Target, the formate dehydrogenase F4B subunit from Alphaproteobacteria: MSEKAPEIDRFLALVAAAQAGDGRLTTIQAGLLVAAELGIAHDSRSFARRLGIAHSLVLRELNALTERNGVIEIVKRDPKTMRMHYTLPPASRRKHGRQSASH

Starting nanobody (VHH): DVQLVESGGGLVQAGGSLRLSCAASGFTEGFGIMYWGRQAPGKGREWVSGINVNTGSTYYASSVKGRFTISRDNAKNTLYLQMNNLKPEDTALYYCATFRFSSSPSDRVSRYWGQGTQVTVSS

Structure prediction before any mutation:
Amino acid sequence: MSEKAPEIDRFLALVAAAQAGDGRLTTIQAGLLVAAELGIAHDSRSFARRLGIAHSLVLRELNALTERNGVIEIVKRDPKTMRMHYTLPPASRRKHGRQSASH
Amino acid sequence: DVQLVESGGGLVQAGGSLRLSCAASGFTEGFGIMYWGRQAPGKGREWVSGINVNTGSTYYASSVKGRFTISRDNAKNTLYLQMNNLKPEDTALYYCATFRFSSSPSDRVSRYWGQGTQVTVSS
Repeated sequence: MSEKAPEIDRFLALVAAAQAGDGRLTTIQAGLLVAAELGIAHDSRSFARRLGIAHSLVLRELNALTERNGVIEIVKRDPKTMRMHYTLPPASRRKHGRQSASH
Repeated sequence: DVQLVESGGGLVQAGGSLRLSCAASGFTEGFGIMYWGRQAPGKGREWVSGINVNTGSTYYASSVKGRFTISRDNAKNTLYLQMNNLKPEDTALYYCATFRFSSSPSDRVSRYWGQGTQVTVSS
């Protein structure tokens, strides 16, 4: 898909919102979470390619993110390509982004 | 900090060609995508073409695919857009842009644009 300008603006806004809700997230870490929420990417290599970020840097940031409980889950590691497949924990176990529906 | 300066715009007849340049300065780490956008009078911004500076992969809007070619000179930090078979609907202010991702928790995603260069295609 070569036409992505509206989605880029929305993606960047959501990355900023994720960082506002969790000050420990780097922009890359926030991007990884938002990309998974939006269904844009679920692995380190696809994320790196779509955002133009070095895969090794994405791997470093993703590994650092896995050290925090309840933020991200690794599904699979490919030892030959270094690709890490990841998913978000169920919404009931995440502290960030949760809001009261009554307000 | 980061500055982007476009040049190479002008008036050209339909079917003609132009080459746009974007001189970039102040680059630091974290700039993975550079791209061209355009804005025609009375229209919103339209993404035109992008390049991944780490892999060299290129991307194009369907409206320009096959006619426009994006490239980058790493040594000069210069982005180019070769525009062939220009059409009146390509008339717009063309700007180059980028955004910055970093690993620092204190950083936000930063977005940068140039002032743009006008391309006018007459029939």

The site is mostly helical. It includes the target's hydrophobic I8, L12, V15, I28 and L51, its acidic D9 and E61, and its basic R49 and R60, along with target loops at G23 to T26 and G52 to A54. Numbering runs sequentially along each chain and follows no antibody convention. All structures and binding effects here are computed, and none is measured.

Binder S103, in CDR3, hydrogen-bonds to target R60 and rests against E61, while binder V109 contacts target L12 and T27. Is there any binding benefit from S103W with V109S?

Prediction: None. The pair is a liability, and no reliable bound arrangement emerges. Tryptophan may be too bulky, or serine too polar to replace valine, but the two effects cannot be separated.

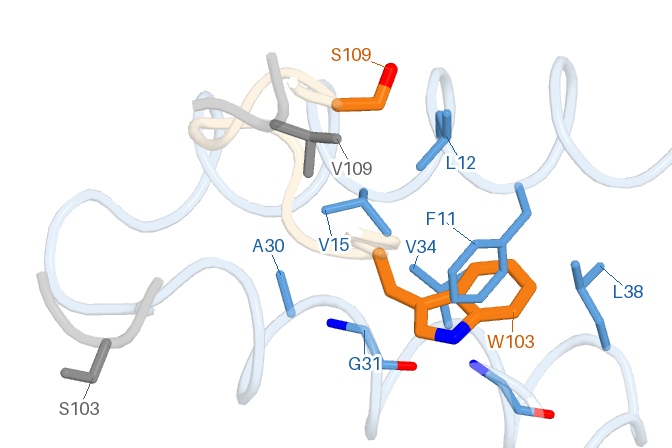
S103W and V109S are overlaid on the earlier pose near target F11, L12 and V15, with old side chains gray, new ones orange and target residues blue. Each close-up shows one of several predicted models, with close polar atoms joined by dashes; a bond that most other predictions lack is treated as absent in the text.

In CDR3, binder S104 grazes target T26, and binder R111 forms a salt bridge with target D9 while lying against L12. What is the expected effect of S104G with R111G?

Prediction: Expected to diminish binding. The nanobody's placement becomes uncertain. Glycine removes the arginine's charge and long side chain, and two new glycines may also loosen the loop.

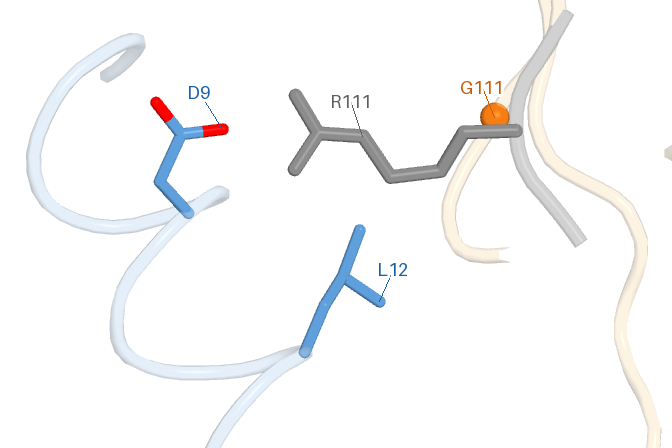
R111G is shown beside target D9 and L12.

Binder V109 and R111 both touch target L12, with the valine also reaching target T27 and the arginine pairing with target D9. How would you characterise the binding outcome of V109P with R111Y?

Prediction: Impaired binding, with no dependable model of the complex. Proline restricts the backbone and tyrosine cannot form a salt bridge, so either change could be responsible.

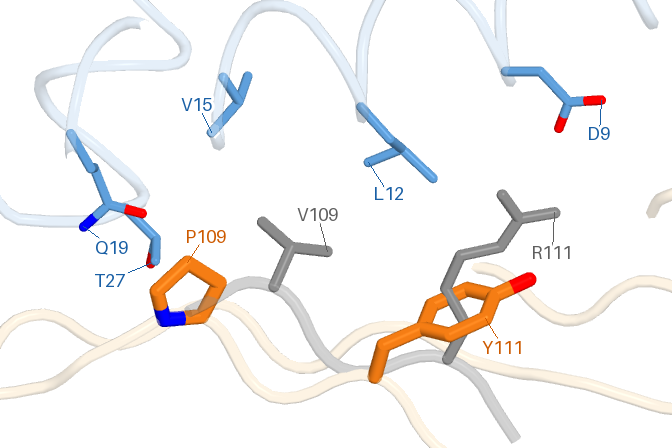
V109P and R111Y appear with target D9, L12, V15, Q19 and T27.

Binder G32, in CDR1, lightly brushes target L51 and G52, and binder R111 meets target D9 and L12. Does binding gain anything from G32Q with R111H?

Prediction: No, it suffers, and the new contacts cannot be assigned. Histidine is shorter than arginine and mostly uncharged, while glutamine may crowd a spot suited to glycine. The starting sequence remains the best design so far.

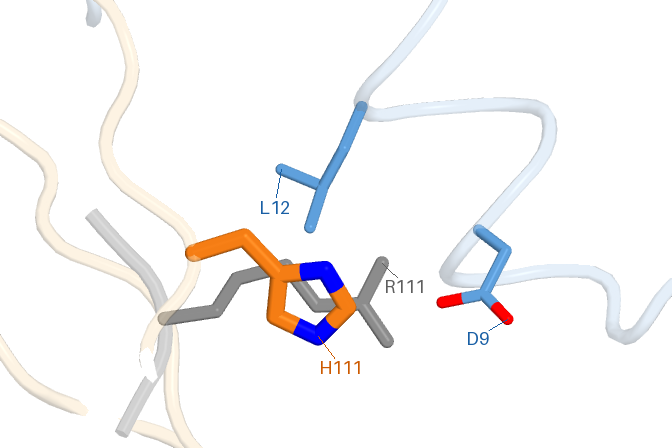
R111H is drawn with target D9 and L12.

Binder F101, in CDR3, sits among target L12, T27, I28, L51 and I53. In short, what should F101L do to binding?

Prediction: Expected to enhance binding greatly. Leucine trades target L12 for F11 and keeps the other contacts, while binder S102 gains a backbone-to-backbone hydrogen bond with target I28. The smaller hydrophobic side chain probably lets the loop settle more snugly. F101L is carried forward.

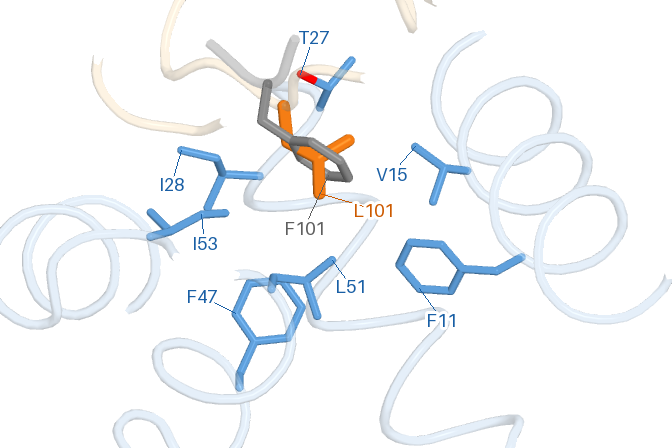
F101L is shown among target F11, T27, I28, L51 and I53.

Binder P105, in CDR3, lies against T26 in a target loop. What is the binding outcome of P105E?

Prediction: Severely impaired binding, and the nanobody has no well-defined position on the target. Glutamate replaces a rigid, nonpolar ring with a flexible, charged chain, which may cost both packing and loop shape.

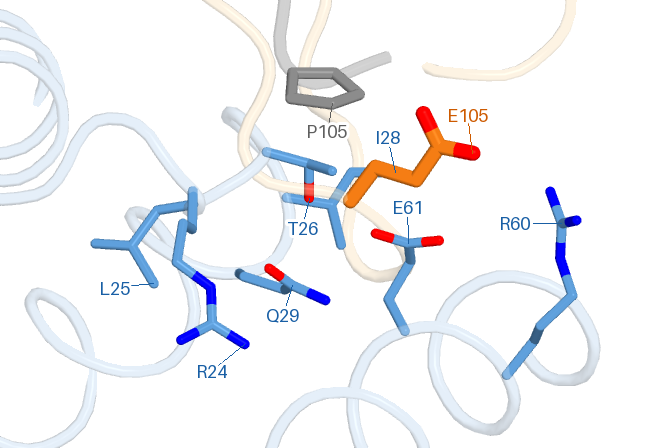
P105E is overlaid on the earlier pose near target R24, L25 and T26.

Is there any binding benefit from P105G, which removes the same proline ring from beside target T26?

Prediction: None. It is a major liability. Glycine only skims target G23, L25 and T26. Since charged and uncharged replacements both fare badly, the likely common cause is the loss of proline's rigidity or its close fit.

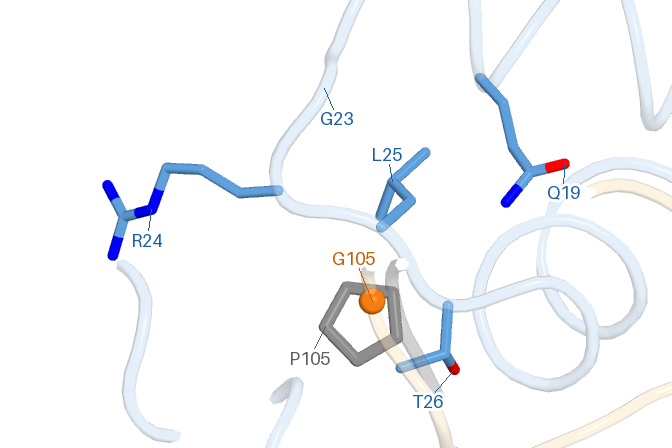
P105G appears with target Q19, G23, R24, L25 and T26.

Binder R108, in CDR3, makes only glancing contact with target Q19 and T27. What effect on binding is expected from R108S?

Prediction: Essentially no effect. Serine makes the same faint contacts, suggesting that this arginine contributes little. The salt bridge from binder R111 to target D9 also disappears, so that bridge may be dispensable. The change is not kept.

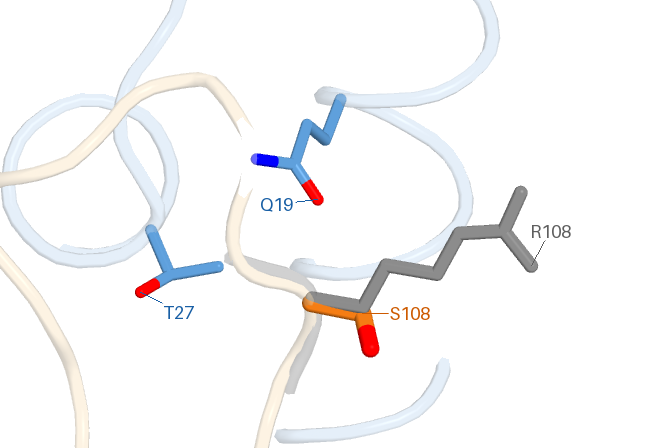
R108S is drawn beside target Q19 and T27.

Binder T55, in CDR2, just reaches target R49. How would you describe binding after T55D?

Prediction: Improved binding. Aspartate also only grazes target R49, so direct contacts do not explain the gain. Longer-range attraction between the new negative charge and the arginine is plausible. T55D joins F101L in the best design so far.

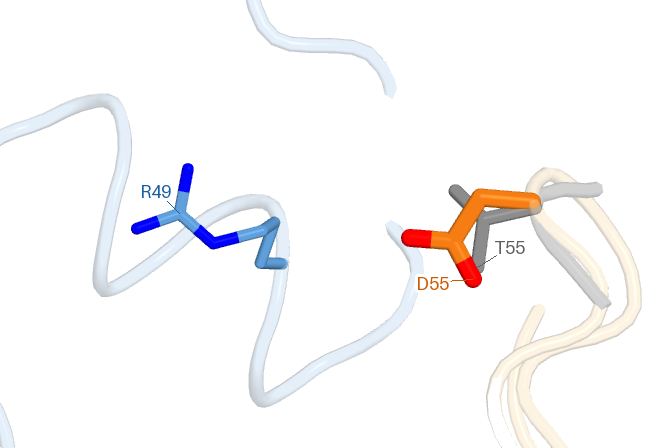
T55D is shown near target R49, with the earlier binder overlaid on the new pose.

Binder S102 hydrogen-bonds through its backbone to target T27 and I28, and binder S103 rests on target E61. Any binding benefit from S102D with S103N?

Prediction: None, and the penalty is large. The backbone bonds at 102 survive and N103 adds contact with target L57, but binder P105 loses a backbone hydrogen bond to target Q19. The larger side chains may shift the loop, or the new charge may be poorly accommodated.

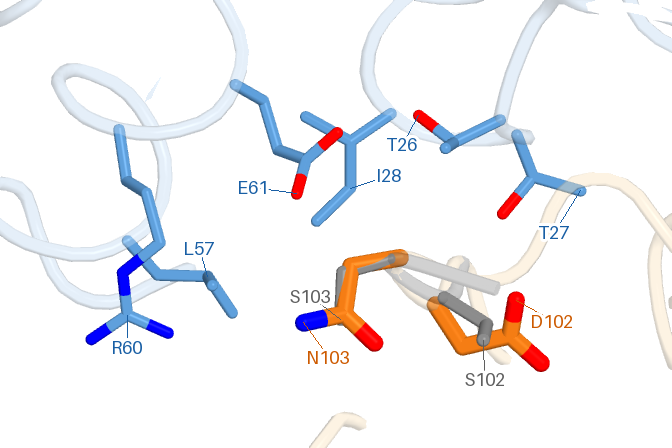
S102D and S103N appear with target T27, I28, L57, R60 and E61.

Binder N54, in CDR2, hydrogen-bonds to the backbone of target G52. Briefly, what is the expected effect of N54I?

Prediction: Expected to weaken binding. Isoleucine still lies against target G52, but its side chain cannot form a hydrogen bond. This stretch of target backbone seems to prefer a polar partner.

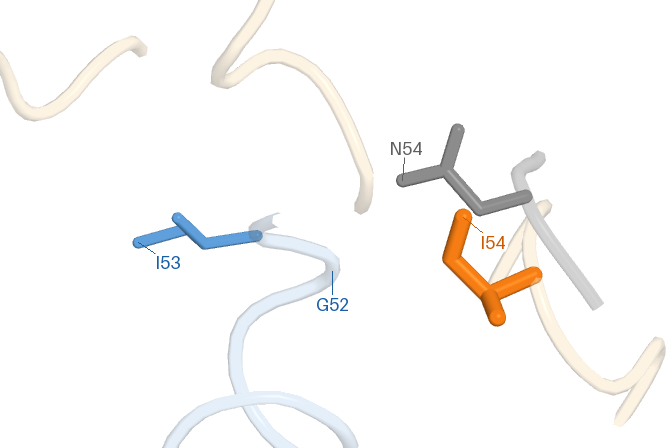
N54I is drawn with target G52 and I53.

Binder I33, in CDR1, contacts target L51 and G52, while binder S103 touches target E61. How does binding fare with I33Y and S103M together?

Prediction: Greatly impaired binding. Y33 meets target I8 instead, M103 spreads across target L57, R60 and E61, and binder P105 picks up target R24. Binder positions 33 and 101 both lose their packing against target L51, which may outweigh the additions, though neither change is tested alone.

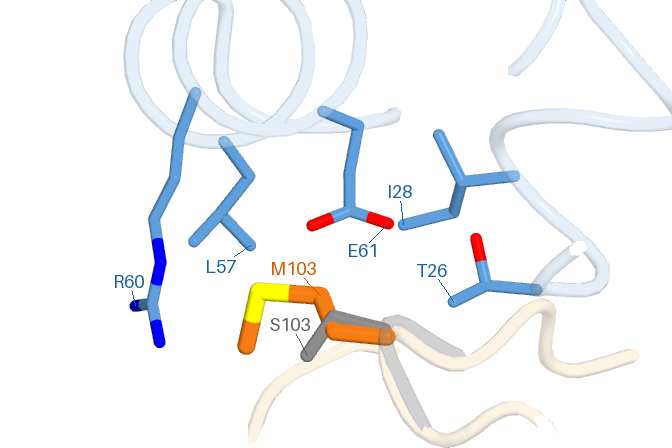
S103M is shown with target T26, I28, L57, R60 and E61.

In the best design so far, binder L101 nestles against target T27, I28, L51 and I53. Does L101Y offer any binding benefit?

Prediction: No, it is a serious liability. Tyrosine keeps target I28 and I53 and reaches L57, but gives up T27 and L51. Binder S102 and P105 lose their backbone bonds to target I28 and Q19, respectively. Binder V109 leaves target L12 for A16 and gains a backbone bond to target Q19. The aromatic ring appears to displace the loop, consistent with leucine's advantage over phenylalanine.

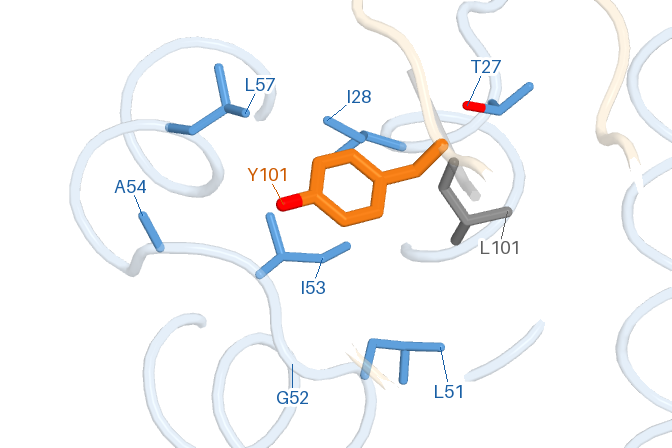
L101Y appears among target T27, I28, L51, I53 and L57.

Binder S103 sits against target E61, and binder S104 brushes target Q19 and T26. What should we expect from S103R with S104V?

Prediction: Expected to diminish binding sharply. R103 contacts target L57 and E61 but brings its positive charge close to target R60, while V104 scarcely reaches target T26. Repulsion may contribute. Every design with a larger residue at 103 fares worse, which also suggests a size limit, although each carries a second change.

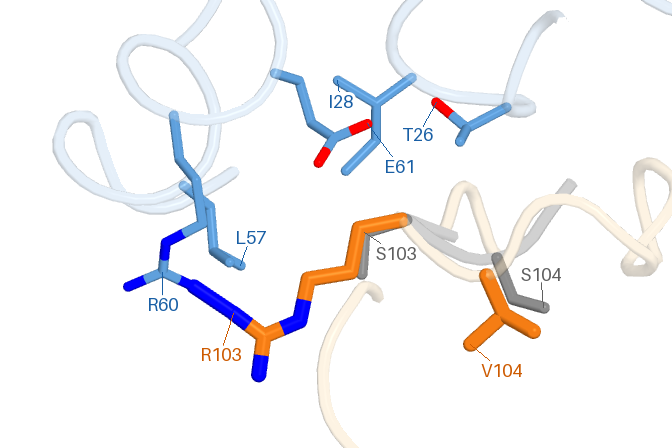
S103R and S104V are drawn with target T26, L57, R60 and E61.

L101V shortens the binder side chain that touches target T27, I28, L51 and I53. How would you characterise its binding outcome?

Prediction: Strongly impaired binding. Valine retains only target I28 and I53. Elsewhere, binder W47 gains contact with target K4, and binder P105 gains target R24 but loses its bond to Q19. Valine is probably too short, or branches too near the backbone, to fill the space as leucine does.

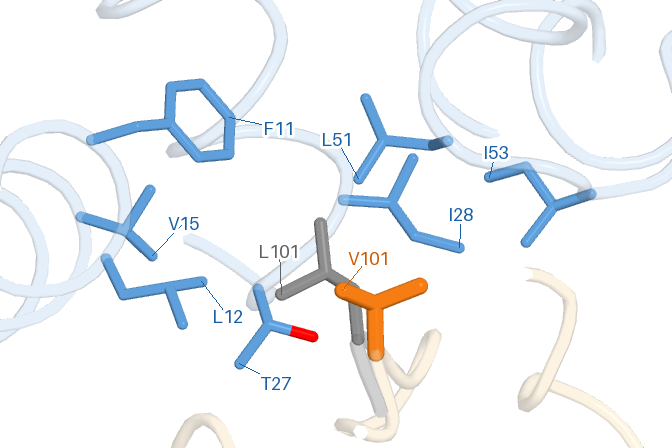
L101V is shown among target F11, L12, T27, I28, L51 and I53.

Binder D107, in CDR3, uses its backbone to hydrogen-bond to target Q19. Is anything gained in binding from D107H?

Prediction: No benefit, no harm. Histidine preserves the bond, as is reasonable for a contact that does not involve the binder's side chain. D107 stays in place.

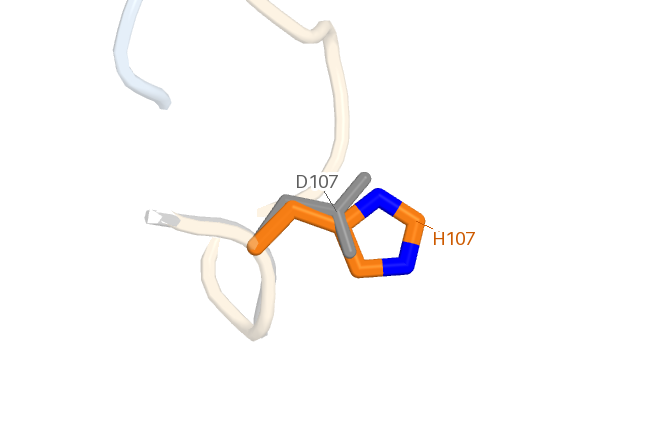
D107H is shown with no target residue close enough to be drawn.

Binder Y59, in CDR2, has no consistent contact with the target, while binder F99, in CDR3, lies against target I8, L12 and L51. What is the expected effect of Y59Q with F99Y?

Prediction: Expected to enhance binding. Y99 keeps the ring's contacts and adds a hydrogen bond to the backbone of target L51, while Q59 grazes target K4. Binder I33 gains a backbone-to-backbone bond with target L51, and binder N54 and R111 gain packing against target A54 and D9, respectively, though binder L101 loses target L51. The added hydroxyl at 99 is a plausible contributor, but the credit belongs to the pair. Both changes are carried forward.

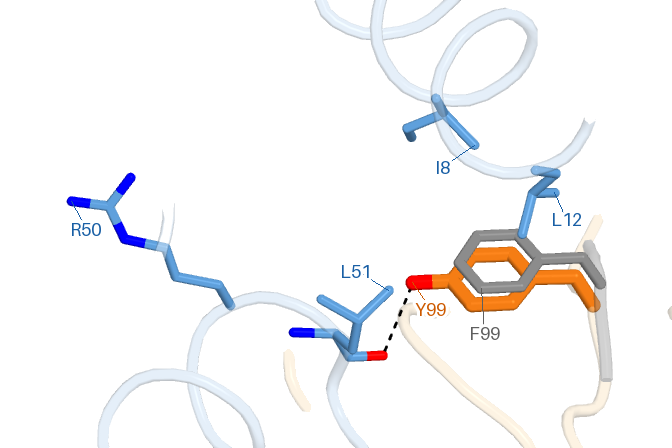
F99Y appears with target I8, L12, R50 and L51.

Binder L101 now touches target T27, I28 and I53. What becomes of binding with L101T?

Prediction: Heavily impaired binding, with no trustworthy bound structure. Threonine is shaped much like valine and adds a polar group, so it probably suits this largely hydrophobic patch in neither shape nor chemistry.

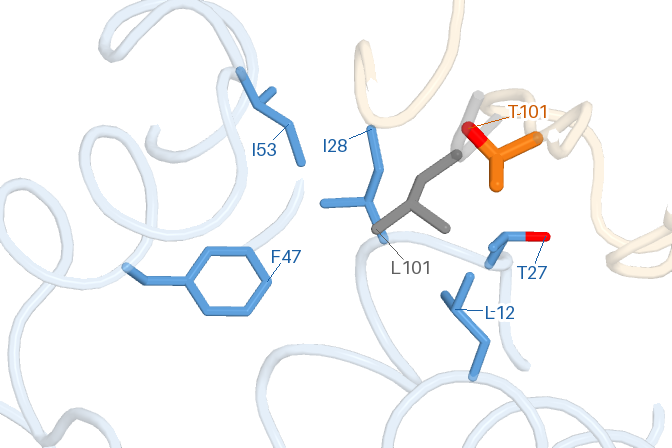
L101T is drawn among target L12, T27, I28, F47 and I53.

In CDR2, binder N52 hydrogen-bonds to the backbone of target R49, while binder N54 bonds to the backbone of target G52 and touches A54. Any binding benefit from N52W with N54Y?

Prediction: None. The pair is a large liability, and the binding geometry is left unresolved. Two bulky rings probably disrupt the asparagines' hydrogen bonding and crowd the target surface, though their separate costs are unknown.

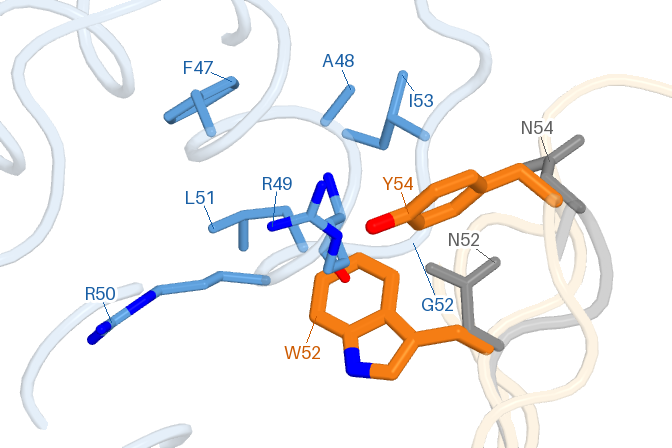
N52W and N54Y are overlaid on the earlier pose near target R49, R50, L51, G52 and I53.

The best design overall carries T55D, Y59Q, F99Y and F101L, and is predicted to bind far better than the starting nanobody.

Its sequence: DVQLVESGGGLVQAGGSLRLSCAASGFTEGFGIMYWGRQAPGKGREWVSGINVNDGSTQYASSVKGRFTISRDNAKNTLYLQMNNLKPEDTALYYCATYRLSSSPSDRVSRYWGQGTQVTVSS

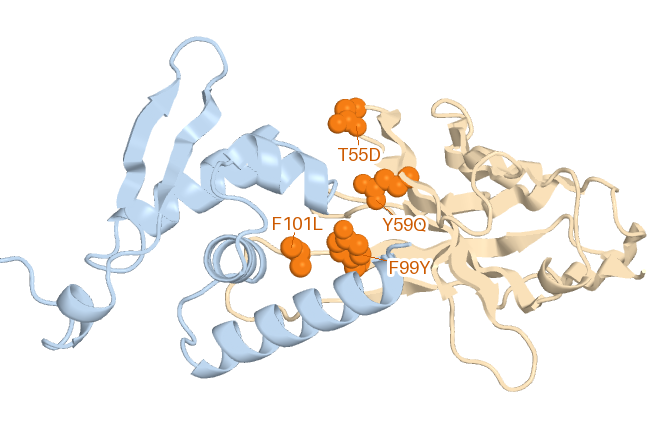
The whole final complex shows the target in pale blue and the binder in pale orange, with side chains that differ from the start as orange spheres.

For this target, the predictions favor a closely fitted CDR3. The clearest preference is for leucine at binder position 101, against target T27, I28 and I53, where phenylalanine, tyrosine, valine and threonine all do much worse. They also favor binder P105 beside target T26, and a loop shape that lets binder S102 bond to the backbone of target T27 and I28. Binder Y99, tested only alongside Q59, combines hydrophobic packing with a hydrogen bond to target L51.

Around target R49 to A54, the predictions favor compact polar side chains in CDR2: asparagine at 54, probably also at 52, and aspartate at 55. Keeping the binder's hydrophobic I33 and V109, small S103 and long, basic R111 is prudent, although that evidence comes from paired changes. Binder positions 107 and 108 each tolerate the one replacement tried. The changes to avoid are resizing the side chain at 101, removing the proline at 105, adding bulk around 103, and trading the CDR2 hydrogen bonds for hydrophobic or aromatic bulk.